Biochemist: The site on this eukaryotic acylphosphatase is largely a face of strands where acidic and polar side chains lie among aromatic and aliphatic ones. How does a nanobody satisfy the polar groups while covering the greasy ones?

The target is: MAARKALMSVDYEVFGRVQGVFFRKYTWKKALELKLVGWVKNTKKNTVVGQVQGEKSNVERMKEWLTRTGSPSSRIERCVFSNEINIPTLNFKSFEIVRK

The starting nanobody is: EVQLLESGGGLVQPGGSLRLSCAASGRTFSTYNMGWFRQAPGKGREFVATINVNGNSTYYGDSVKGRFTISRDNSKNTAYLQMNSLRAEDTAVYYCAAIPPRFGLTSLPSAYEYWGQGTQVTVSS

In silico complex, binder last:
Amino acid sequence: MAARKALMSVDYEVFGRVQGVFFRKYTWKKALELKLVGWVKNTKKNTVVGQVQGEKSNVERMKEWLTRTGSPSSRIERCVFSNEINIPTLNFKSFEIVRK
Amino acid sequence: EVQLLESGGGLVQPGGSLRLSCAASGRTFSTYNMGWFRQAPGKGREFVATINVNGNSTYYGDSVKGRFTISRDNSKNTAYLQMNSLRAEDTAVYYCAAIPPRFGLTSLPSAYEYWGQGTQVTVSS
């Protein structure tokens, strides 16, 4: 049995020019690269929201990407993180783009 | 689609208790995760609590842990918020909200699709 790594969950909301710029697609790509699960969604307030779960170090790298990088055409003005907690197991099987 | 209506708000002294109810119309209540949020004047919506479809998993905001309890009764299409040990800073309009369960338990108000009109809770000395 391999030693278990710390798993984290975090909610995020990204503000700025983040809709209509493929932000959700690039978020999905980054989550797959970092072996993270969860979801990403556009809101009616022109923000992008979601949840990511995975190994703590990869969650921190995802938070950095959501704050500073985003999709190539995006302009991130602010990213708010909440519900940052340790979790015993992942609550999702994959990372999904939510279009509904 | 779901329509939500909060009730049970009012004026209460510090240290008192209130129970809020969120009645849902329609047969779809049991298929939604439910949340409670609150909004004080001049502030954004603050997360209070959320509960999954079966009622067996809950999550609370740090400011209410240990004092508030979320519950649900799917046979009555109603979610509840039991608020104990109320403080002046709990004064707000309280909203219930619903979200499909594929989103898990989330504290983000922007993720919730359906909202009630709110009920006022005032805690005054």

Structural biologist: We can compare each mutant with the reference, the best design so far. All structures and outcomes come from computer prediction, with nothing measured at the bench. Positions run sequentially along each chain, without antibody numbering, and every mutation is in the binder.

Biochemist: Take S to L at position 110, in CDR3. The serine hydrogen-bonds to the target's E13.

Structural biologist: That is a predicted gain, and it becomes the reference. Leucine gives up the bond and lies against the target's T43 and K45, whose nonpolar carbons probably reward cover. Nearby, binder A111 meets target W39, while binder F103 leaves target K41.

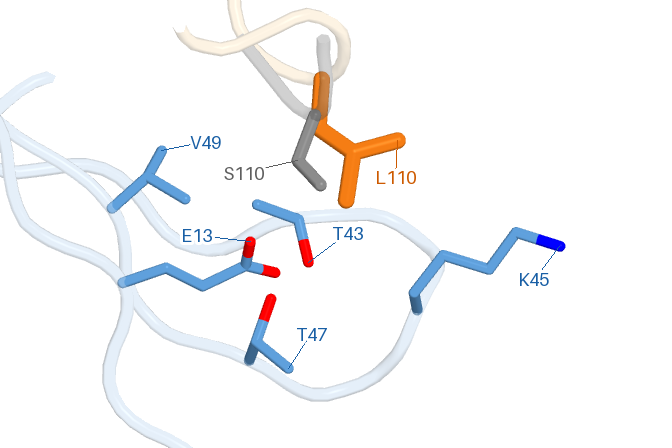
S to L at position 110 near target E13, T43 and K45, with the old side chain gray, the new one orange and target residues blue. Here and below, any dashes link polar atoms that lie close in one sampled model; the text counts only contacts that most of the models share.

Biochemist: What about F to L at position 103, L to P at 105, L to I at 108 and L to R at 110? On the target, F103 contacts W39 and V98, the L105 backbone bonds to Q51 and N83, L108 touches D11, Y12, V49 and G50, and L110 touches T43 and K45.

Structural biologist: Together they are predicted to diminish binding sharply, with no reliable docking. Proline lacks a backbone NH, and arginine could repel K45, but neither can be singled out.

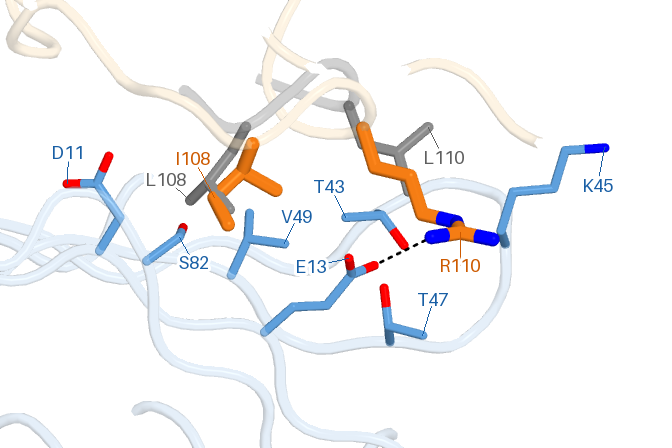
L to I at position 108 and L to R at 110, near target D11, T43, K45 and V49.

Biochemist: And Y to Q at position 59, in CDR2? The tyrosine bonds to target N83 and rests against it and I85.

Structural biologist: It is predicted to be helpful and is carried forward. Glutamine keeps the N83 bond and I85 contact, while binder L108 loses target V49. Perhaps this loop prefers something less bulky than a ring.

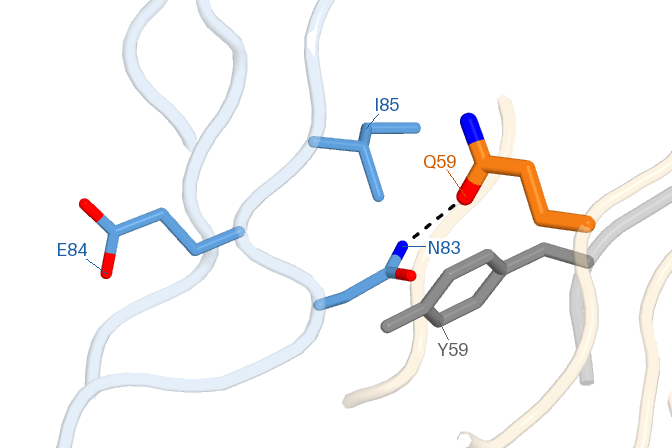
Y to Q at position 59, beside target N83 and I85.

Biochemist: L108 now touches target D11, Y12 and G50. What does L to A at position 108 do?

Structural biologist: It brings a large predicted loss. Alanine only grazes D11, probably leaving a gap where leucine covered the strands.

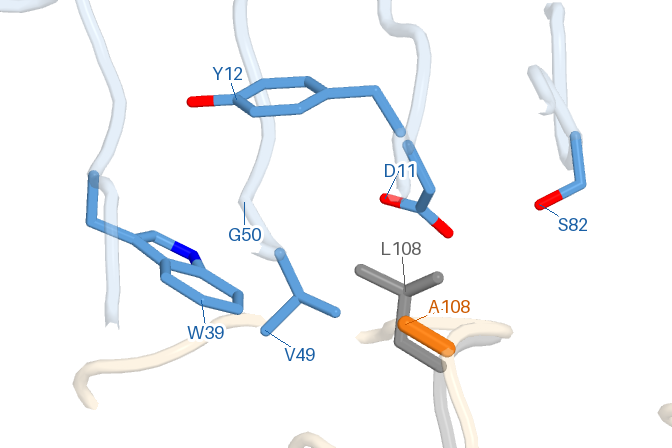
L to A at position 108, near target D11, Y12 and G50.

Biochemist: And L to I at position 108, from those same contacts?

Structural biologist: That is predicted to be harmless, with no clear gain, so leucine stays. Isoleucine touches target D11, V49 and G50, and binder T106 loses its bond to D11. Equal volume probably makes the two nearly interchangeable.

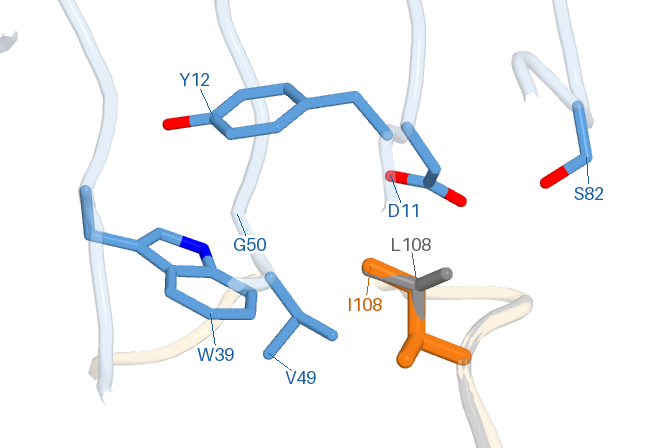
L to I at position 108, near target D11, Y12, V49 and G50.

Biochemist: How does L to F at position 108 fare there?

Structural biologist: It is predicted to be very harmful. No dependable arrangement emerges, suggesting that the ring is too large or rigid for this spot.

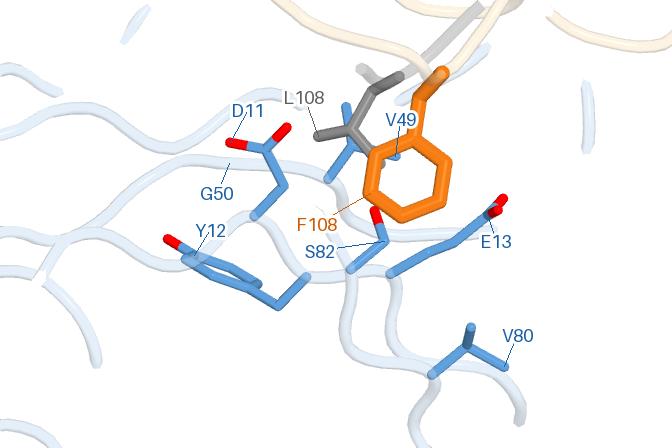
L to F at position 108, near target D11, Y12 and V49.

Biochemist: Consider S to R at position 107. Serine bonds to target D11 through backbone and side chain, bonds to S82 and touches N83.

Structural biologist: The predicted loss is large. Arginine keeps the backbone bond but trades the side-chain bonds for one to N83, and binder L108 shifts from target Y12 to V49. A short hydroxyl seems to suit D11 better than a long positive side chain.

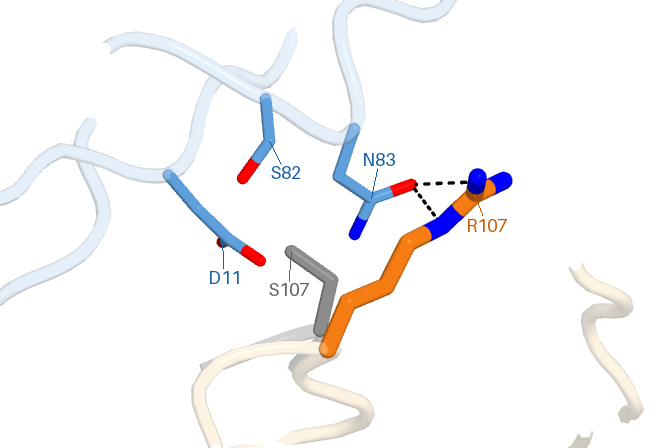
S to R at position 107, with target D11, S82 and N83.

Biochemist: What about T to V at position 106? That threonine also bonds to target D11.

Structural biologist: This is predicted to boost binding, and it joins the reference. Valine sits against target W39, while binder L108 exchanges target G50 for V49. Replacing hydroxyl with methyl preserves shape, and covering the tryptophan probably outweighs the lost bond, since S107 still serves D11.

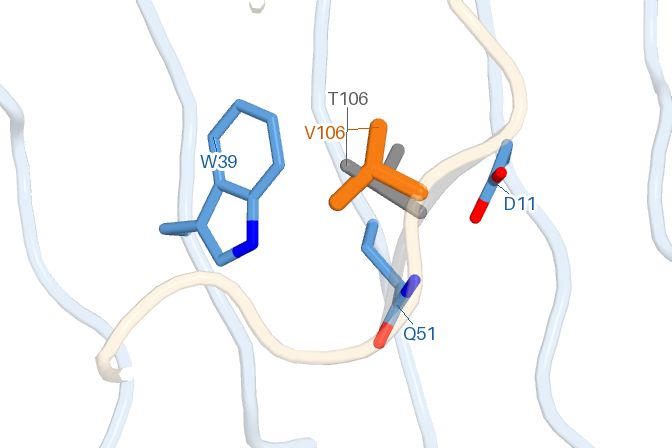
T to V at position 106, with target D11, W39 and Q51.

Biochemist: And G to R at position 104, where glycine just brushes target F92?

Structural biologist: A large predicted loss follows, without a trustworthy complex. The loop may need glycine's flexibility or simply lack room.

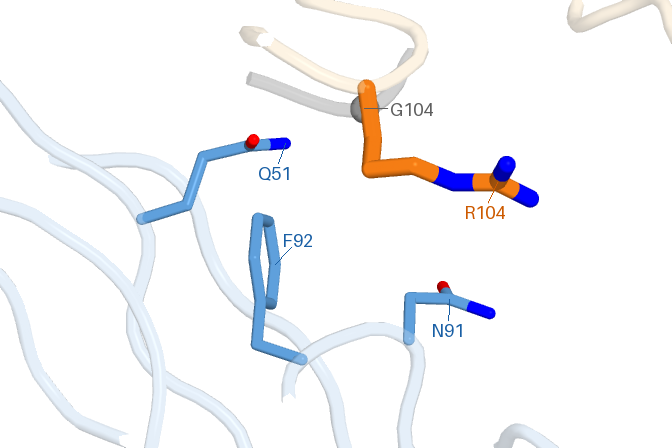
G to R at position 104, near target Q51, N91 and F92.

Biochemist: Take L to P at position 110, where leucine covers target T43 and K45.

Structural biologist: Proline is predicted to diminish binding greatly, and the placement becomes uncertain. It probably constrains the backbone while lacking leucine's reach.

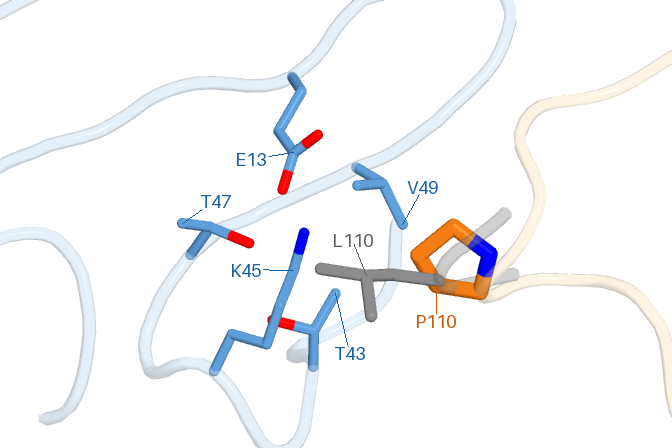
L to P at position 110, near target T43 and K45.

Biochemist: Suppose we combine Q to L at position 59, F to M at 103, L to I at 105 and L to G at 108. On the target, Q59 bonds to N83, F103 contacts W39 and V98, the L105 backbone bonds to Q51, and L108 touches D11, Y12 and V49.

Structural biologist: The set is predicted to be very harmful and yields no credible docking. Glycine at 108 is a suspect, given the alanine result, but it isn't isolated.

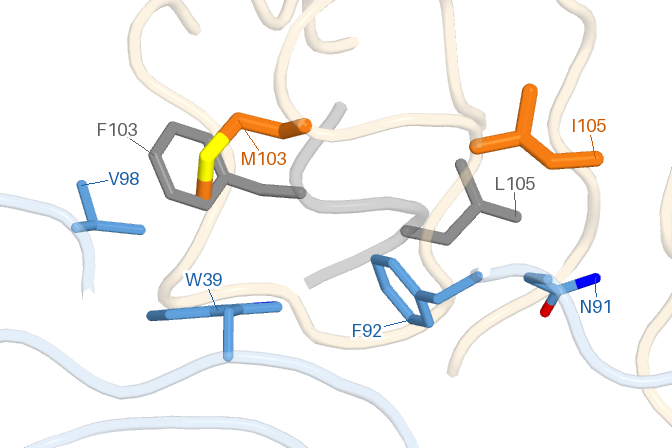
F to M at position 103 and L to I at 105, near target W39, F92 and V98.

Biochemist: What of R to Y at position 102, F to L at 103, S to A at 107 and L to F at 108? R102 forms a salt bridge with target E96, S107 bonds to target D11 and S82, and F103 and L108 sit as before.

Structural biologist: That is another large predicted loss. Tyrosine only skims target F92 and V98, leucine keeps W39 but loses V98, and alanine retains just the backbone bond to D11. Phenylalanine leaves V49 and reaches E13, V80, F81 and S82. The missing polar bonds and the ring could all contribute.

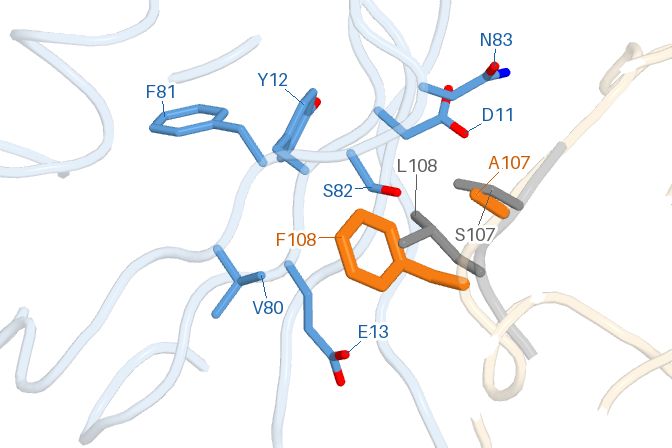
L to F at position 108 and S to A at 107, near target D11, E13, V80 and S82.

Biochemist: And L to Y at position 105, whose backbone bonds to target Q51?

Structural biologist: It is predicted to be severely harmful, leaving no convincing complex. Tyrosine could make the same backbone bond, so its bulk may be the problem.

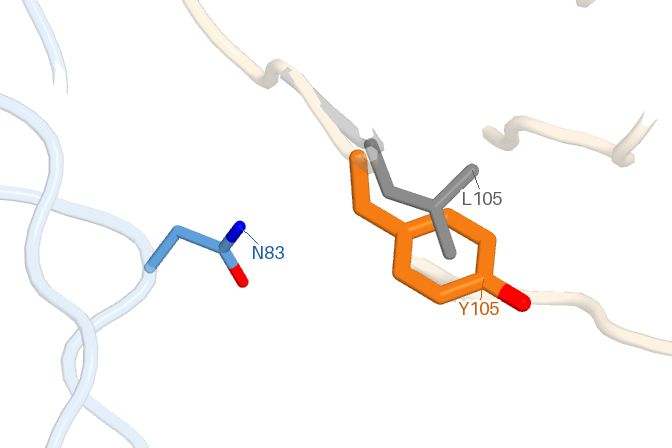
L to Y at position 105, near target N83.

Biochemist: Now Q to L at position 59, R to K at 102, S to Y at 107 and A to G at 111. On the target, Q59 bonds to N83, R102 pairs with E96, S107 bonds to D11 and S82, and A111 grazes W39, K41 and V49.

Structural biologist: They are predicted to diminish binding heavily, with no reliable placement. Tyrosine might crowd the serine's site, though the blame can't be divided.

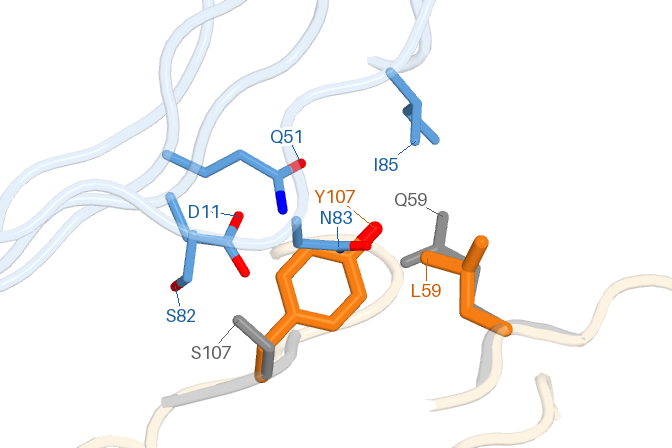
S to Y at position 107 and Q to L at 59, laid onto the earlier design's pose, near target D11, S82, N83 and I85.

Biochemist: With V106 in place, what does L to F at position 108 do alone? Leucine touches target D11, Y12 and V49.

Structural biologist: Again the predicted loss is large. The ring keeps D11 and Y12 but leaves V49 for E13, V80, F81 and S82. Its wider footprint apparently doesn't mean a better fit.

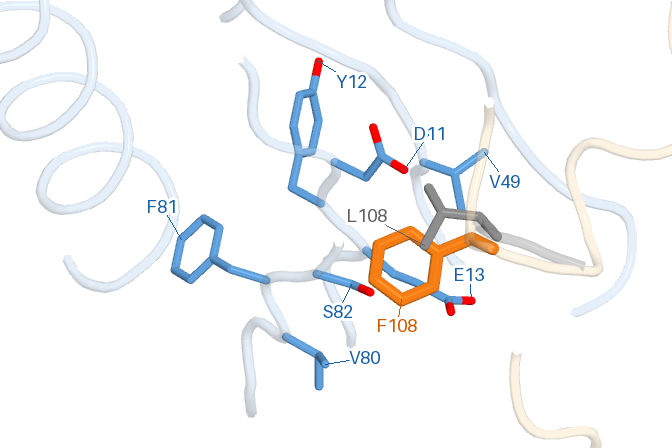
L to F at position 108, with target D11, Y12, V49, V80 and F81.

Biochemist: How about S to T at position 107, where serine bonds to target D11 and S82 and touches N83?

Structural biologist: It is predicted to be very harmful. Threonine keeps all those interactions, and binder A111 adds a backbone bond to target K41, so the contacts don't explain it. The extra methyl might strain the loop.

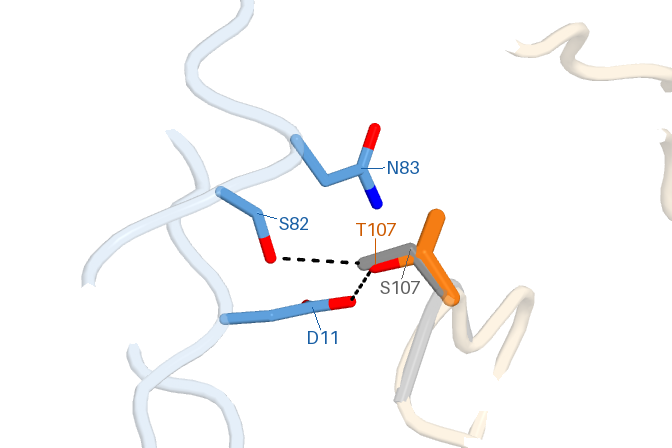
S to T at position 107, with target D11, S82 and N83.

Biochemist: And S to Y at position 107 alone, replacing that same serine?

Structural biologist: Tyrosine gives a large predicted loss and no dependable complex. Its hydroxyl probably sits too far from the backbone to stand in for serine's.

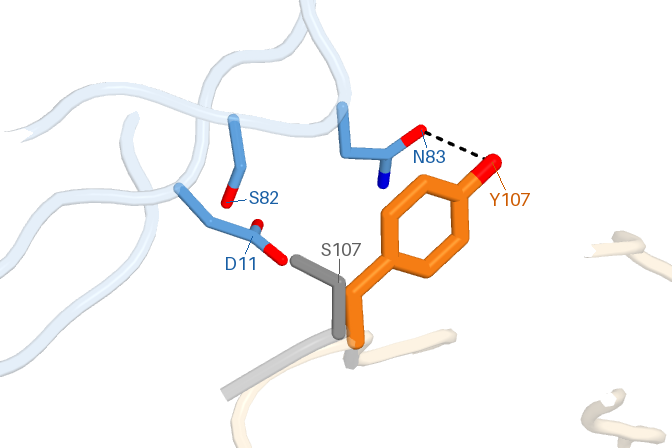
S to Y at position 107, near target D11, S82 and N83.

Biochemist: Consider R to P at position 102, S to N at 107, L to Y at 108 and L to F at 110. On the target, the old residues engage E96, then D11 and S82, then D11, Y12 and V49, then T43 and K45.

Structural biologist: This combination is predicted to diminish binding drastically, and the docking is unresolved. It removes the salt-bridging arginine and enlarges positions already sensitive to size, so several causes are plausible.

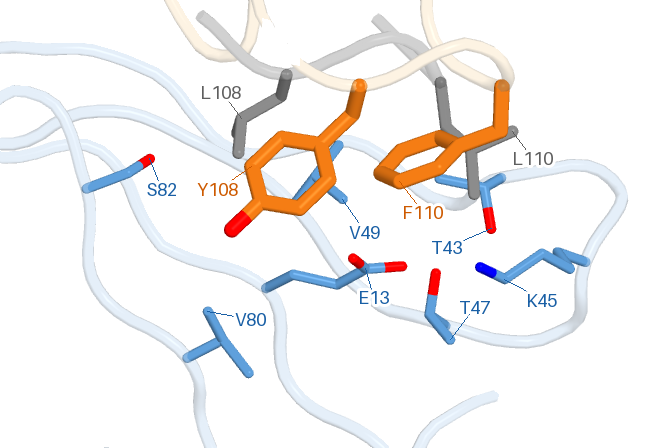
L to F at position 110 and L to Y at 108, near target E13, T43, K45 and V49.

Biochemist: What about Q to I at position 59, I to V at 99, F to L at 103 and L to I at 108? Binder I99 has no steady target contact. On the target, Q59 bonds to N83, F103 contacts W39 and V98, and L108 touches D11, Y12 and V49.

Structural biologist: That is a predicted gain, and the mutant becomes the reference. I59 lies against target N83 and I85 without the hydrogen bond, L103 and I108 preserve their predecessors' contacts, and V99 stays off the target. Better nonpolar cover at I85 could help, but no single mutation can take the credit.

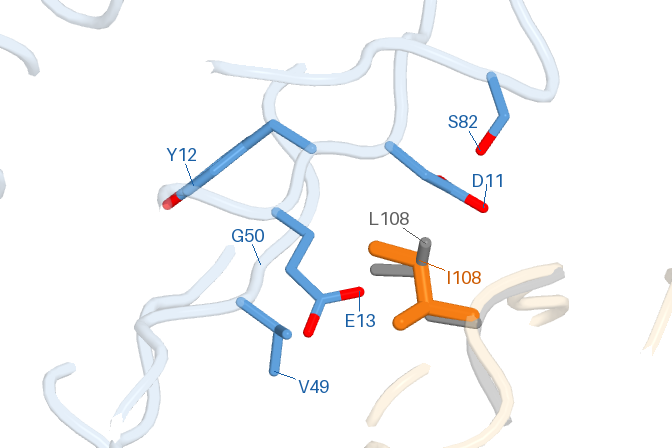
L to I at position 108, with target D11, Y12 and V49.

Biochemist: Which design is best overall?

Structural biologist: That one. It carries I59, V99, L103, V106, I108 and L110, and shows a large predicted gain over the start, with a confidently modelled interface.

Its sequence is: EVQLLESGGGLVQPGGSLRLSCAASGRTFSTYNMGWFRQAPGKGREFVATINVNGNSTIYGDSVKGRFTISRDNSKNTAYLQMNSLRAEDTAVYYCAAVPPRLGLVSIPLAYEYWGQGTQVTVSS

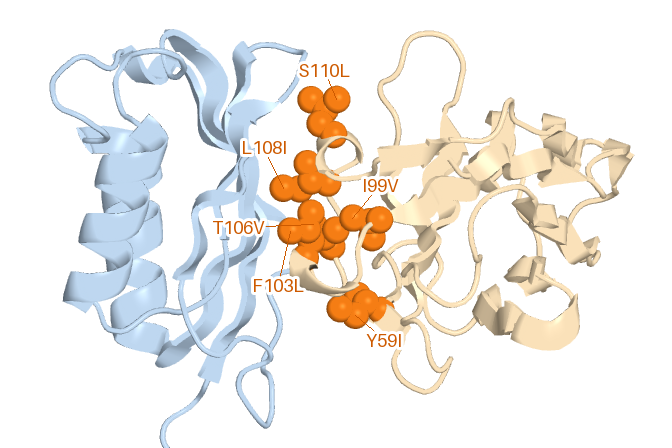
The whole final complex, with the target pale blue, the binder pale orange and side chains that differ from the start as orange spheres.

Biochemist: So what does this target want from a binder?

Structural biologist: The predictions favor a CDR3 with a small polar anchor among aliphatic side chains. Binder S107 bonds to target D11 and S82, while the backbone at 103 bonds to target W39 and at 105 to Q51 and N83. Leucine or isoleucine at 108 covers the target around D11, Y12 and V49. Valine at 106 and leucine at 103 cover target W39, and leucine at 110 covers T43 and K45. In CDR2, position 59 meets target N83 and I85, accepting glutamine or, alongside other mutations, isoleucine.

They disfavor enlarging S107, even to threonine, and putting alanine or phenylalanine at 108, arginine at 104, tyrosine at 105 or proline at 110. R102 is prudent to keep, though it was never changed alone.